# Mutating an antibody Fv against an anti-sigma factor antagonist

The target is an anti-sigma factor antagonist from Fusobacteriota.

Target sequence: MLEKEIVNNRVIVSIDMDFTIQEARELKREMKIWEAEDIINVVLDMSRVKYIDSSAIGVLVTLLKYTKKQNGSLKLYSVGDDVMRILKLVNLVSFFDITDKLE

Starting Fv, numbered sequentially along each chain: VH: EVQLVESGGGLIQPGGSLRLSCAASGLTLSWYYMHWVRQAPGKGLEWVSVLSLFGKTYYADSVKGRFTISRNNSKNTLYLQMNSLRAEDTAIYYCAREGQISFDSWGQGTLVTVSS VL: DIQMTQSPSSVSASVGDRVTITCRASQGISSYLAWYQQKPGKAPQLLIYAADDLQSGVPPRFSGSGSGTDFTLTITSLQPEDFASYYCQQSRSRSGQTFGGGTKVEIK

A model of the two together, with the target as the first chain:
């Protein structure tokens, strides 16, 4: 189960070291709850993530679409080198707000 | 340069209260998971508490209900309020920043002695 | 709680020696393991995170290995500044973290 914290319209979700199908499924379930609760600003805490797969990439795109639809934001916080390399390989870096700062 | 400086330690009697501070420079505390870790004299390290990015708090069972972690963002300072102190709480208390998975910055520590 | 069994508790060694320190977790922790060095009167300093990733500024004679329950810290050519205590730490969750009992590396 993914750890999450909600403050106002903003949620932060902490992702496990392996961001794979289980984490992707949990995030999809959470998006349904967020839509019902008008949570439009999402921060994924990636500081513990060493590995992502195609399921993770798919849900990241889904999250981006969700937050854009809601006129909110998606931030990928504290992305490590291994994950950054994968995002560069699939040409997705420019689509995400990747940051080490939470403002 | 990241620096964490603890203060507020001292000698206190059992049952007493004490508040530790950890002043940070070179980092914004609210951007990181912040921890307290303690070390009894001549003993190993023991995790005490964590304050999450949005302010949720977690505690070791040994201090739960007696200690409270908090921060003041305008002062960029982390706190540990310690109540109902016991002799086994005697330790050097460190604040630490969680970077990638692990604690990559530590303060120098402040000594708390709980003794009659 | 996840217990970390660290061994040996102490080792006497000479400059140039290879030193191996082990930690075993009571249940699987994936690669959520760190190694710290602590010199007397000083705060711990991070050496290794994520089981095998070397922290910036740490000499390459330090290395970590392992996954799951069994982990090893190796110093391949002990230097005078390496005489210190070493601790492993599991961080499978951000709460409930635990440290090994420590290993004191002493000069023979």
């Amino acid at each position: 189960m993914l750890e999450k914290e909600i403050v106002n319209n903003r949620v932060i979700v902490s992702i496990d070291m392996d961001f794979t199908i289980q984490e992707a499924r949990e995030l999809k379930r959470e998006m349904k709850i967020w839509e019902a609760e008008d949570i439009i600003n999402v921060v994924l805490d990636m500081s513990r993530v060493k590995y992502i797969d195609s399921s993770a990439i798919g849900v990241l795109v889904t999250l981006l679409k969700y937050t854009k639809k809601q006129n909110g934001s998606l931030k990928l916080y504290s992305v490590g080198d291994d994950v950054m390399r994968i995002l560069k390989l699939v040409n997705l870096v420019s689509f995400f707000d990747i940051t080490d700062k939470l403002e | 340069e990241v620096q964490l400086v603890e203060s507020g330690g001292g000698l206190i009697q059992p049952g007493g209260s004490l508040r530790l501070s950890c002043a940070a420079s070179g980092l914004t505390l609210s951007w990181y998971y912040m921890h307290w870790v303690r070390q009894a004299p001549g003993k190993g390290l023991e995790w005490v508490s964590v304050l999450s990015l949005f302010g949720k708090t977690y505690y070791a069972d040994s201090v739960k209900g007696r200690f409270t972690i908090s921060r003041n963002n305008s002062k960029n300072t982390l706190y540990l309020q310690m109540n109902s102190l016991r002799a086994e709480d005697t330790a050097i208390y460190y604040c630490a920043r969680e970077g990638q998975i692990s604690f990559d910055s530590w303060g120098q520590g402040t000594l708390v002695t709980v003794s009659s | 709680d996840i217990q970390m069994t660290q061994s040996p508790s102490s080792v006497s060694a000479s400059v140039g020696d290879r030193v191996t320190i082990t930690c075993r977790a009571s249940q699987g922790i994936s690669s959520y393991l760190a190694w710290y060095q602590q010199k007397p009167g000083k705060a711990p300093q991070l050496l290794i995170y994520a089981a095998d990733d070397l922290q910036s500024g740490v000499p390459p004679r330090f290395s970590g290995s392992g996954s799951g329950t069994d982990f090893t810290l190796t110093i391949t050519s002990l230097q005078p500044e390496d005489f210190a205590s070493y601790y492993c730490q599991q961080s499978r969750s951000r709460s409930g973290q635990t440290f090994g009992g420590g290993t004191k590396v002493e000069i023979k």

All structures and binding effects here come from computation, not measurement.

## 1. Heavy position 53

The first mutation is L to R at heavy position 53, where leucine rests against target I12 and L102. Predicted binding is about the same, and the starting design remains the parent. The arginine keeps the I12 contact and bonds to target S14 and D45, but leaves L102. Polar gains may simply offset lost packing.

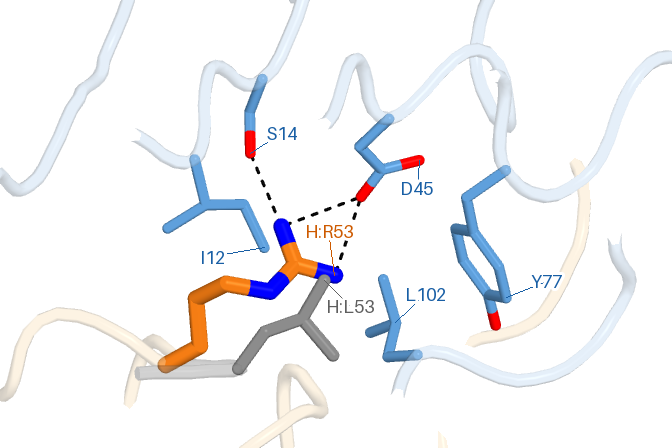
Heavy L to R at position 53, with the old side chain gray, the new one orange, and target residues including I12, S14 and D45 blue. Throughout, dashed lines are the polar contacts of just the one model drawn; the text counts only contacts that most of the models share.

## 2. Heavy positions 53 and 100

This mutant pairs L to R at heavy position 53 with Q to H at heavy position 100. The glutamine touches target S47 and hydrogen-bonds to S78. The mutant is predicted to bind better and becomes the parent. Histidine keeps those partners and adds target G80 and the V49 backbone. Since the arginine alone is neutral, the gain probably comes from fitting histidine's compact ring between these loops.

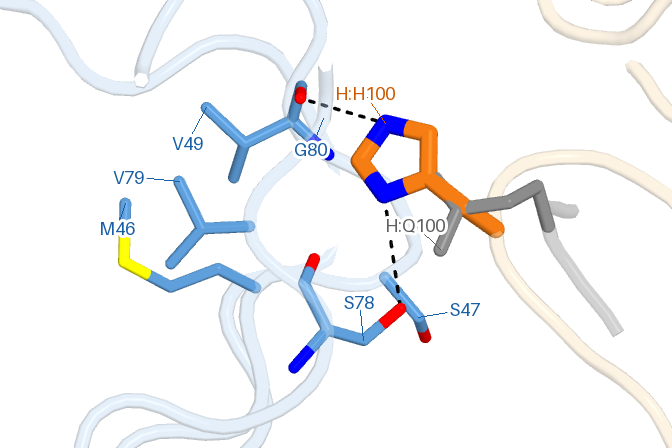
Heavy Q to H at position 100, beside target S47, V49, S78 and G80.

## 3. Light position 94

R to D at light position 94 replaces an arginine that forms a salt bridge with target D45, hydrogen-bonds to S47 and lies against R48. Predicted binding is far worse, with no reliable placement of the antibody. Aspartate probably turns attraction to target D45 into repulsion.

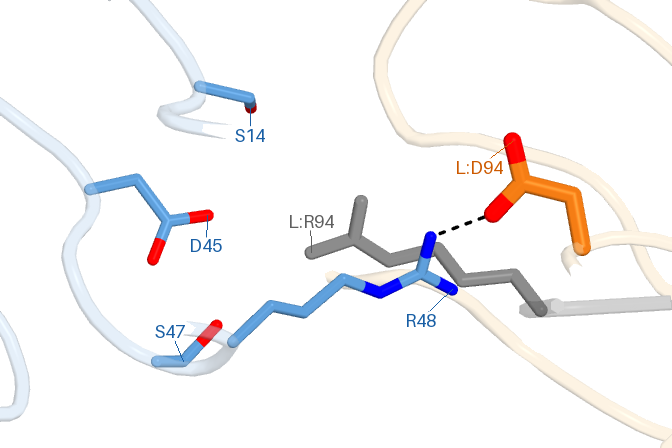
Light R to D at position 94, near target D45, S47 and R48.

## 4. Heavy positions 100 and 101

The heavy chain takes H to R at position 100 and I to R at position 101. The histidine sits among target S47, S78 and G80, and the isoleucine against R48. This mutant is predicted to bind much worse, and its pose is uncertain. Extra positive charge near target R48 is a plausible cause.

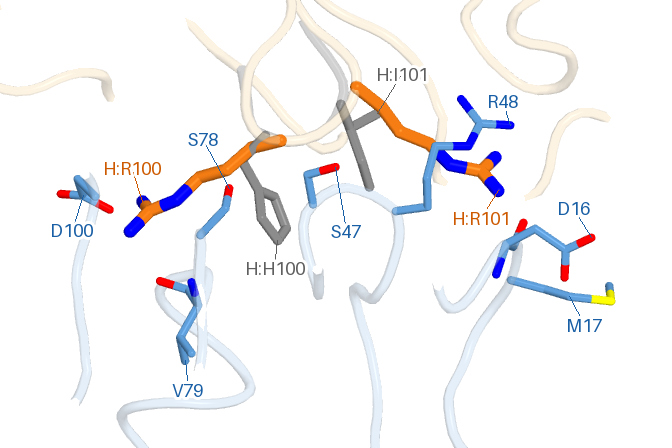
Heavy H to R at position 100 and I to R at position 101, overlaid on the parent's pose near target S47, R48 and S78.

## 5. Heavy positions 32, 33 and 53

The heavy mutations are Y to H at position 32, Y to F at position 33 and R to F at position 53. The old residues contact target Y77 and L102, target E3, and target I12, S14 and D45, respectively. Binding is predicted to be better, and all three carry forward.

Heavy F53 covers target I12, D45 and L102, while heavy H32 and F33 only graze the surface. Heavy W31 regains target Y77 and K101. Improved nonpolar packing may outweigh the lost hydrogen bonds, though this comparison isolates no single mutation.

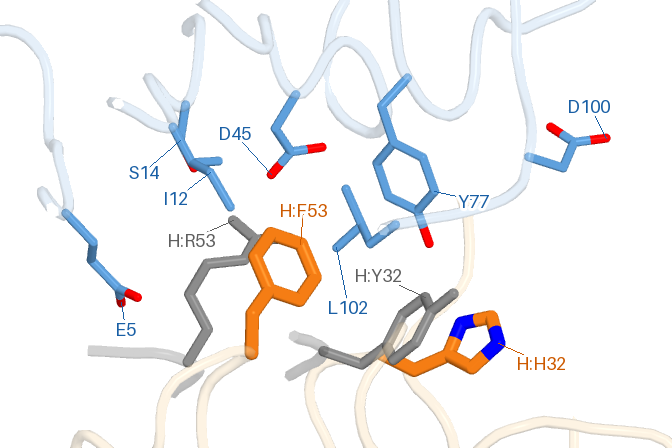
Heavy R to F at position 53 and Y to H at position 32, with target I12, D45, Y77 and L102.

## 6. Heavy positions 33, 52 and 54

Here the heavy chain carries F to M at position 33, S to D at position 52 and F to Y at position 54. Heavy F33 brushes target D45, heavy S52 has no steady partner, and heavy F54 lies on target E5 and I12. The prediction is far worse binding, without a dependable pose. The new aspartate may be repelled by target E5.

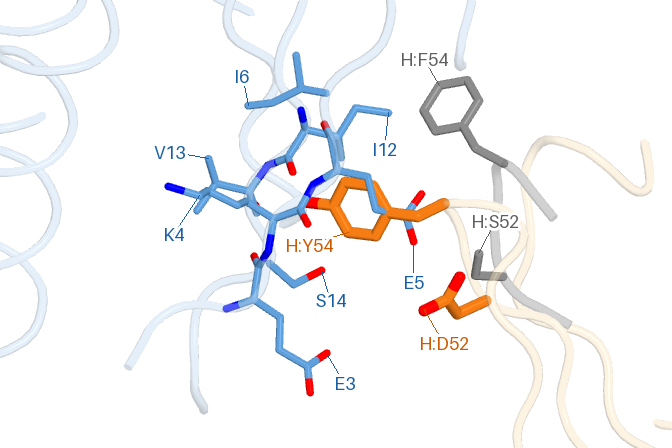
Heavy F to Y at position 54 and S to D at position 52, overlaid on the parent's pose near target E3, E5 and I12.

## 7. Heavy positions 30, 54 and 100

This mutant combines heavy S to L at position 30, F to R at position 54 and H to Y at position 100. The serine skims target L102, the phenylalanine meets E5 and I12, and the histidine contacts S47, S78 and G80. It is predicted to bind far worse. The antibody shifts: heavy L30 reaches target V7, heavy R54 meets target K4 and E5 but not I12, and heavy Y100 adds target V49. Lost packing or added bulk could be responsible.

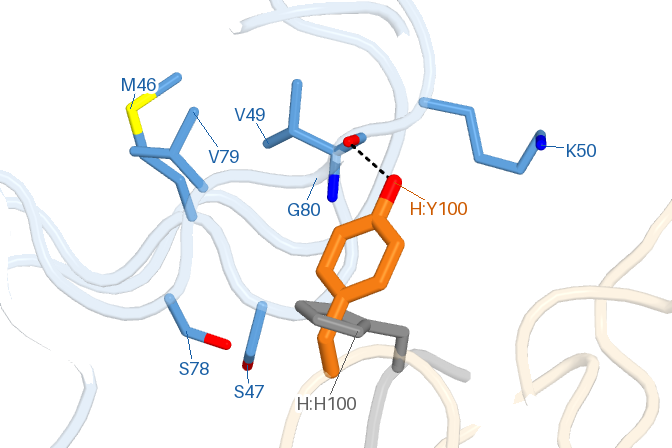
Heavy H to Y at position 100, among target S47, V49, S78 and G80.

## 8. Heavy position 101, light positions 53 and 91

I to M at heavy position 101 accompanies D to S at light position 53 and S to L at light position 91. The isoleucine touches target M17 and R48, the aspartate pairs with K50, and the serine's backbone bonds to R48. Much worse binding is predicted. Leucine preserves that backbone bond, but methionine leaves target M17 and light S53 finds no steady partner. Losing a salt bridge and coverage of M17 probably contributes.

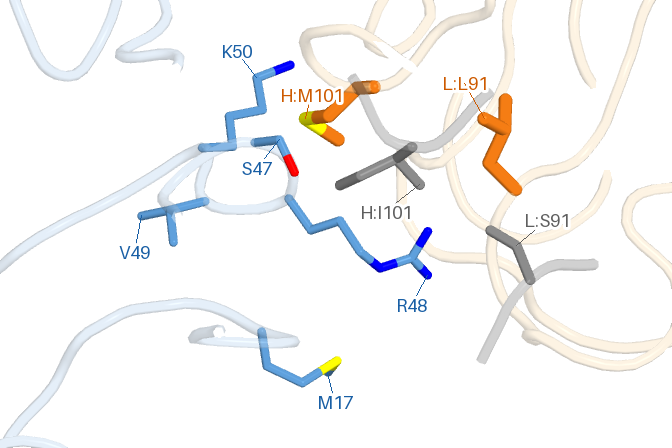
Heavy I to M at position 101 and light S to L at position 91, near target M17, R48 and K50.

## 9. Light positions 32, 91 and 92

The light chain takes Y to V at position 32, S to F at position 91 and R to Y at position 92. The original tyrosine lies across target M17 and R48 and bonds to the M17 backbone; the other two hold R48 through their backbones. The mutant is predicted to bind far worse. Light F91 keeps its bond and light Y92 reaches target M17, but valine scarcely meets R48. It is probably too short to replace the ring, although its effect is not isolated.

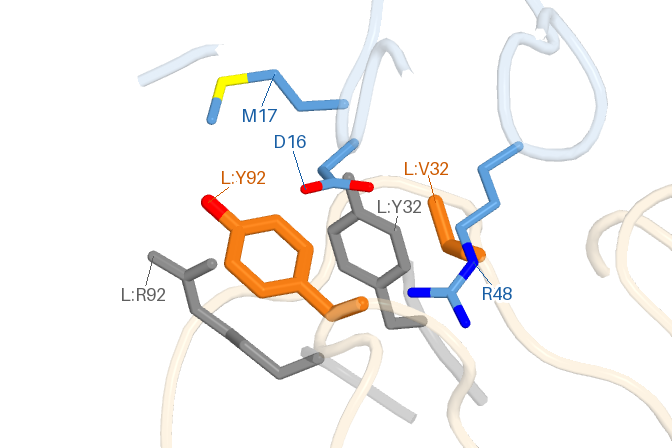
Light Y to V at position 32 and R to Y at position 92, with target D16, M17 and R48.

## 10. Heavy position 53

F to R at heavy position 53 replaces the ring lying on target I12, D45 and L102. Predicted binding becomes far worse. Arginine bonds to target S14 and D45 but gives up I12 and L102. An aromatic ring apparently serves this patch better than a salt bridge does.

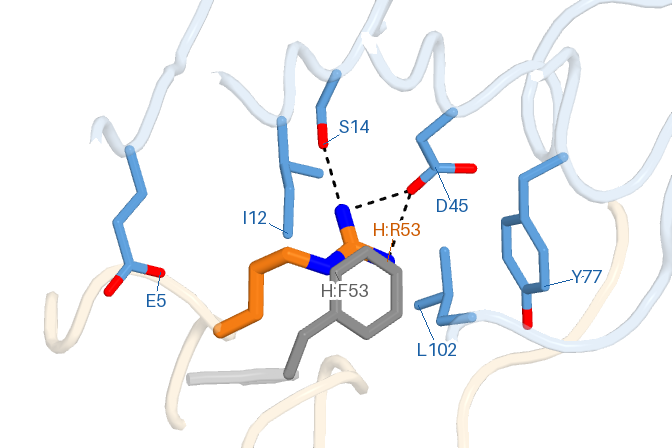
Heavy F to R at position 53, beside target I12, S14, D45 and L102.

## 11. Light position 30

S to N at light position 30 alters a residue that only just reaches target M17 and D18. The mutant is predicted to bind better and becomes the parent. Asparagine rests against M17 and hydrogen-bonds to D18, probably because its longer side chain spans the gap. Heavy F54 and K56 also gain contacts with target E5.

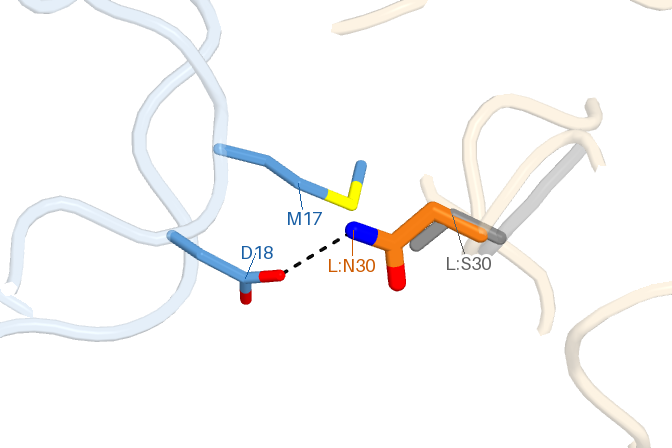
Light S to N at position 30, beside target M17 and D18.

## 12. Heavy positions 32, 33 and 54

The heavy mutations are H to Y at position 32, F to Y at position 33 and F to P at position 54. The first two sites make glancing contacts, whereas heavy F54 covers target E5, V7 and I12 and bonds to E5 through its backbone. Binding is predicted to be far worse. The tyrosines bond to the target's D100 backbone and D45, but proline only touches E5. Its lack of both an aromatic ring and a backbone NH may explain the loss.

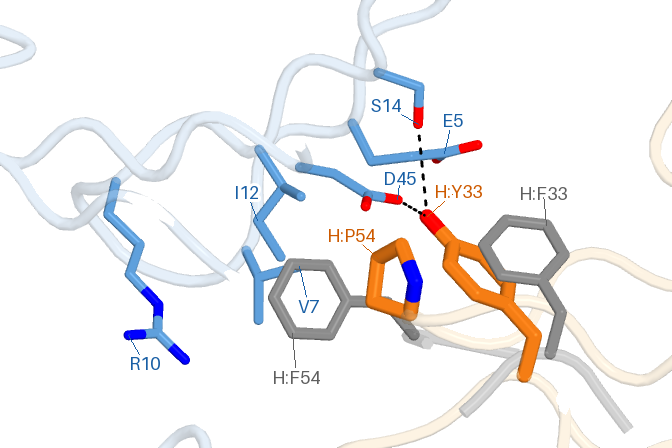
Heavy F to P at position 54 and F to Y at position 33, with target E5, V7, I12 and D45.

## 13. Heavy position 101, light positions 32 and 52

I to N at heavy position 101 joins Y to I at light position 32 and D to R at light position 52. The first two residues cover target M17 and R48, and the aspartate pairs with K50. The mutant is predicted to bind much worse and cannot be placed reliably. Poorer packing and repulsion from target K50 are both plausible.

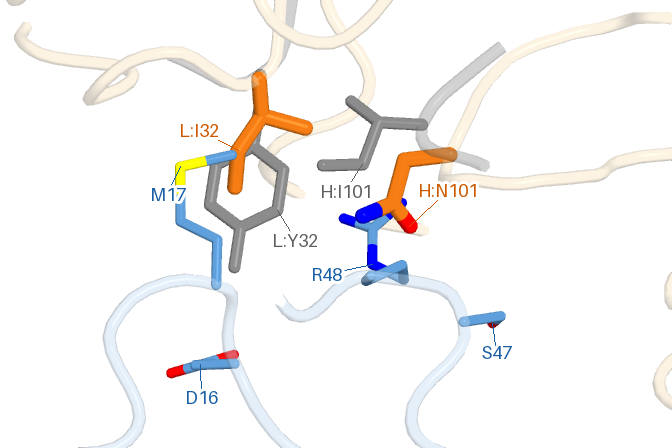
Heavy I to N at position 101 and light Y to I at position 32, overlaid on the parent's pose near target M17 and R48.

## 14. Heavy positions 32 and 53

The heavy chain takes H to Y at position 32 and F to R at position 53. The histidine grazes target Y77, while the phenylalanine spans I12, D45, Y77 and L102. Far worse binding is predicted. Tyrosine picks up target Y77 and L102, and arginine bonds to S14 and D45, but heavy W31 loses target Y77 and K101. As in mutant 10, removing the phenylalanine is the likely cost.

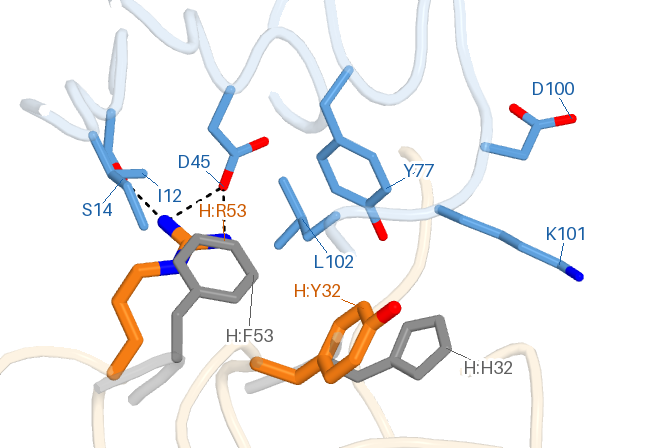
Heavy F to R at position 53 and H to Y at position 32, with target I12, D45, Y77 and L102.

## 15. Light position 94

R to G at light position 94 removes the side chain contacting target S14, D45, S47 and R48. The mutant is predicted to bind far worse, with no trustworthy pose. Glycine adds no repelling charge, so the arginine's own contacts probably matter, though a more flexible loop could contribute.

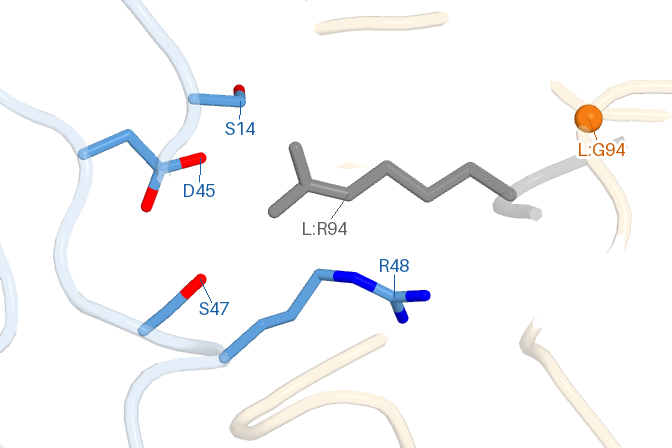
Light R to G at position 94, overlaid on the parent's pose near target S14, D45, S47 and R48.

## 16. Heavy position 53, light positions 93 and 94

F to R at heavy position 53 comes with S to Y at light position 93 and R to F at light position 94. The old phenylalanine covers the target's I12 patch, the serine brushes R48, and the old arginine pairs with D45. Predicted binding is far worse, and the pose is unresolved. Mutants 10 and 15 suggest that losing either heavy F53 or light R94 could suffice.

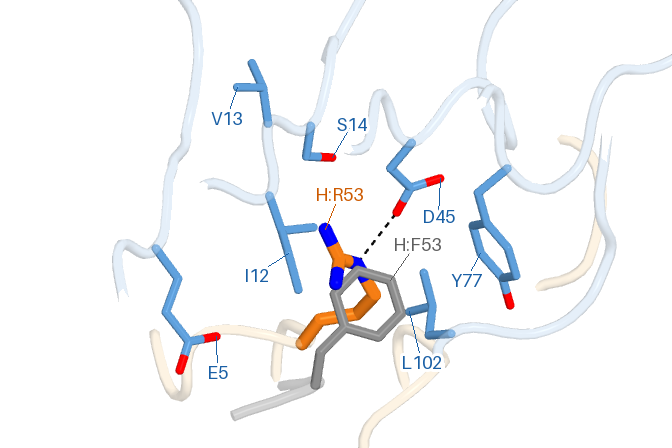
Heavy F to R at position 53, near target I12, D45, Y77 and L102.

## What the predictions favor

Mutant 11 is the best design and is predicted to bind far better than the start, with a confidently modelled interface. It carries heavy H32, F33, F53 and H100, and light N30.

Final sequence: VH: EVQLVESGGGLIQPGGSLRLSCAASGLTLSWHFMHWVRQAPGKGLEWVSVLSFFGKTYYADSVKGRFTISRNNSKNTLYLQMNSLRAEDTAIYYCAREGHISFDSWGQGTLVTVSS VL: DIQMTQSPSSVSASVGDRVTITCRASQGINSYLAWYQQKPGKAPQLLIYAADDLQSGVPPRFSGSGSGTDFTLTITSLQPEDFASYYCQQSRSRSGQTFGGGTKVEIK

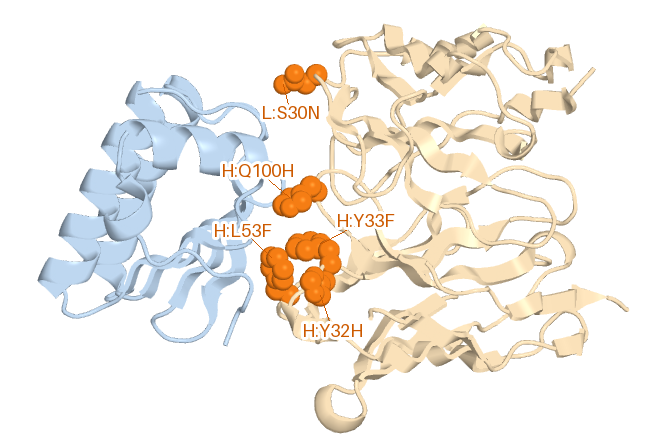
The final complex, with the target pale blue, the binder pale orange and side chains that differ from the start as orange spheres.

The predictions favor phenylalanine at heavy position 53, over target I12 and L102, and arginine at light position 94, facing target D45. They also favor histidine at heavy position 100, between target S47 and S78, and asparagine at light position 30, reaching target D18.

Combined mutations suggest, less firmly, keeping aromatic heavy F54 on target I12, bulky heavy I101 and light Y32 around target M17 and R48, and acidic light D52 and D53 beside target K50. The changes to avoid, by these predictions, are trading aromatic packing for polar bonds, removing light R94, and probably adding like charges near target E5, D45, R48 or K50.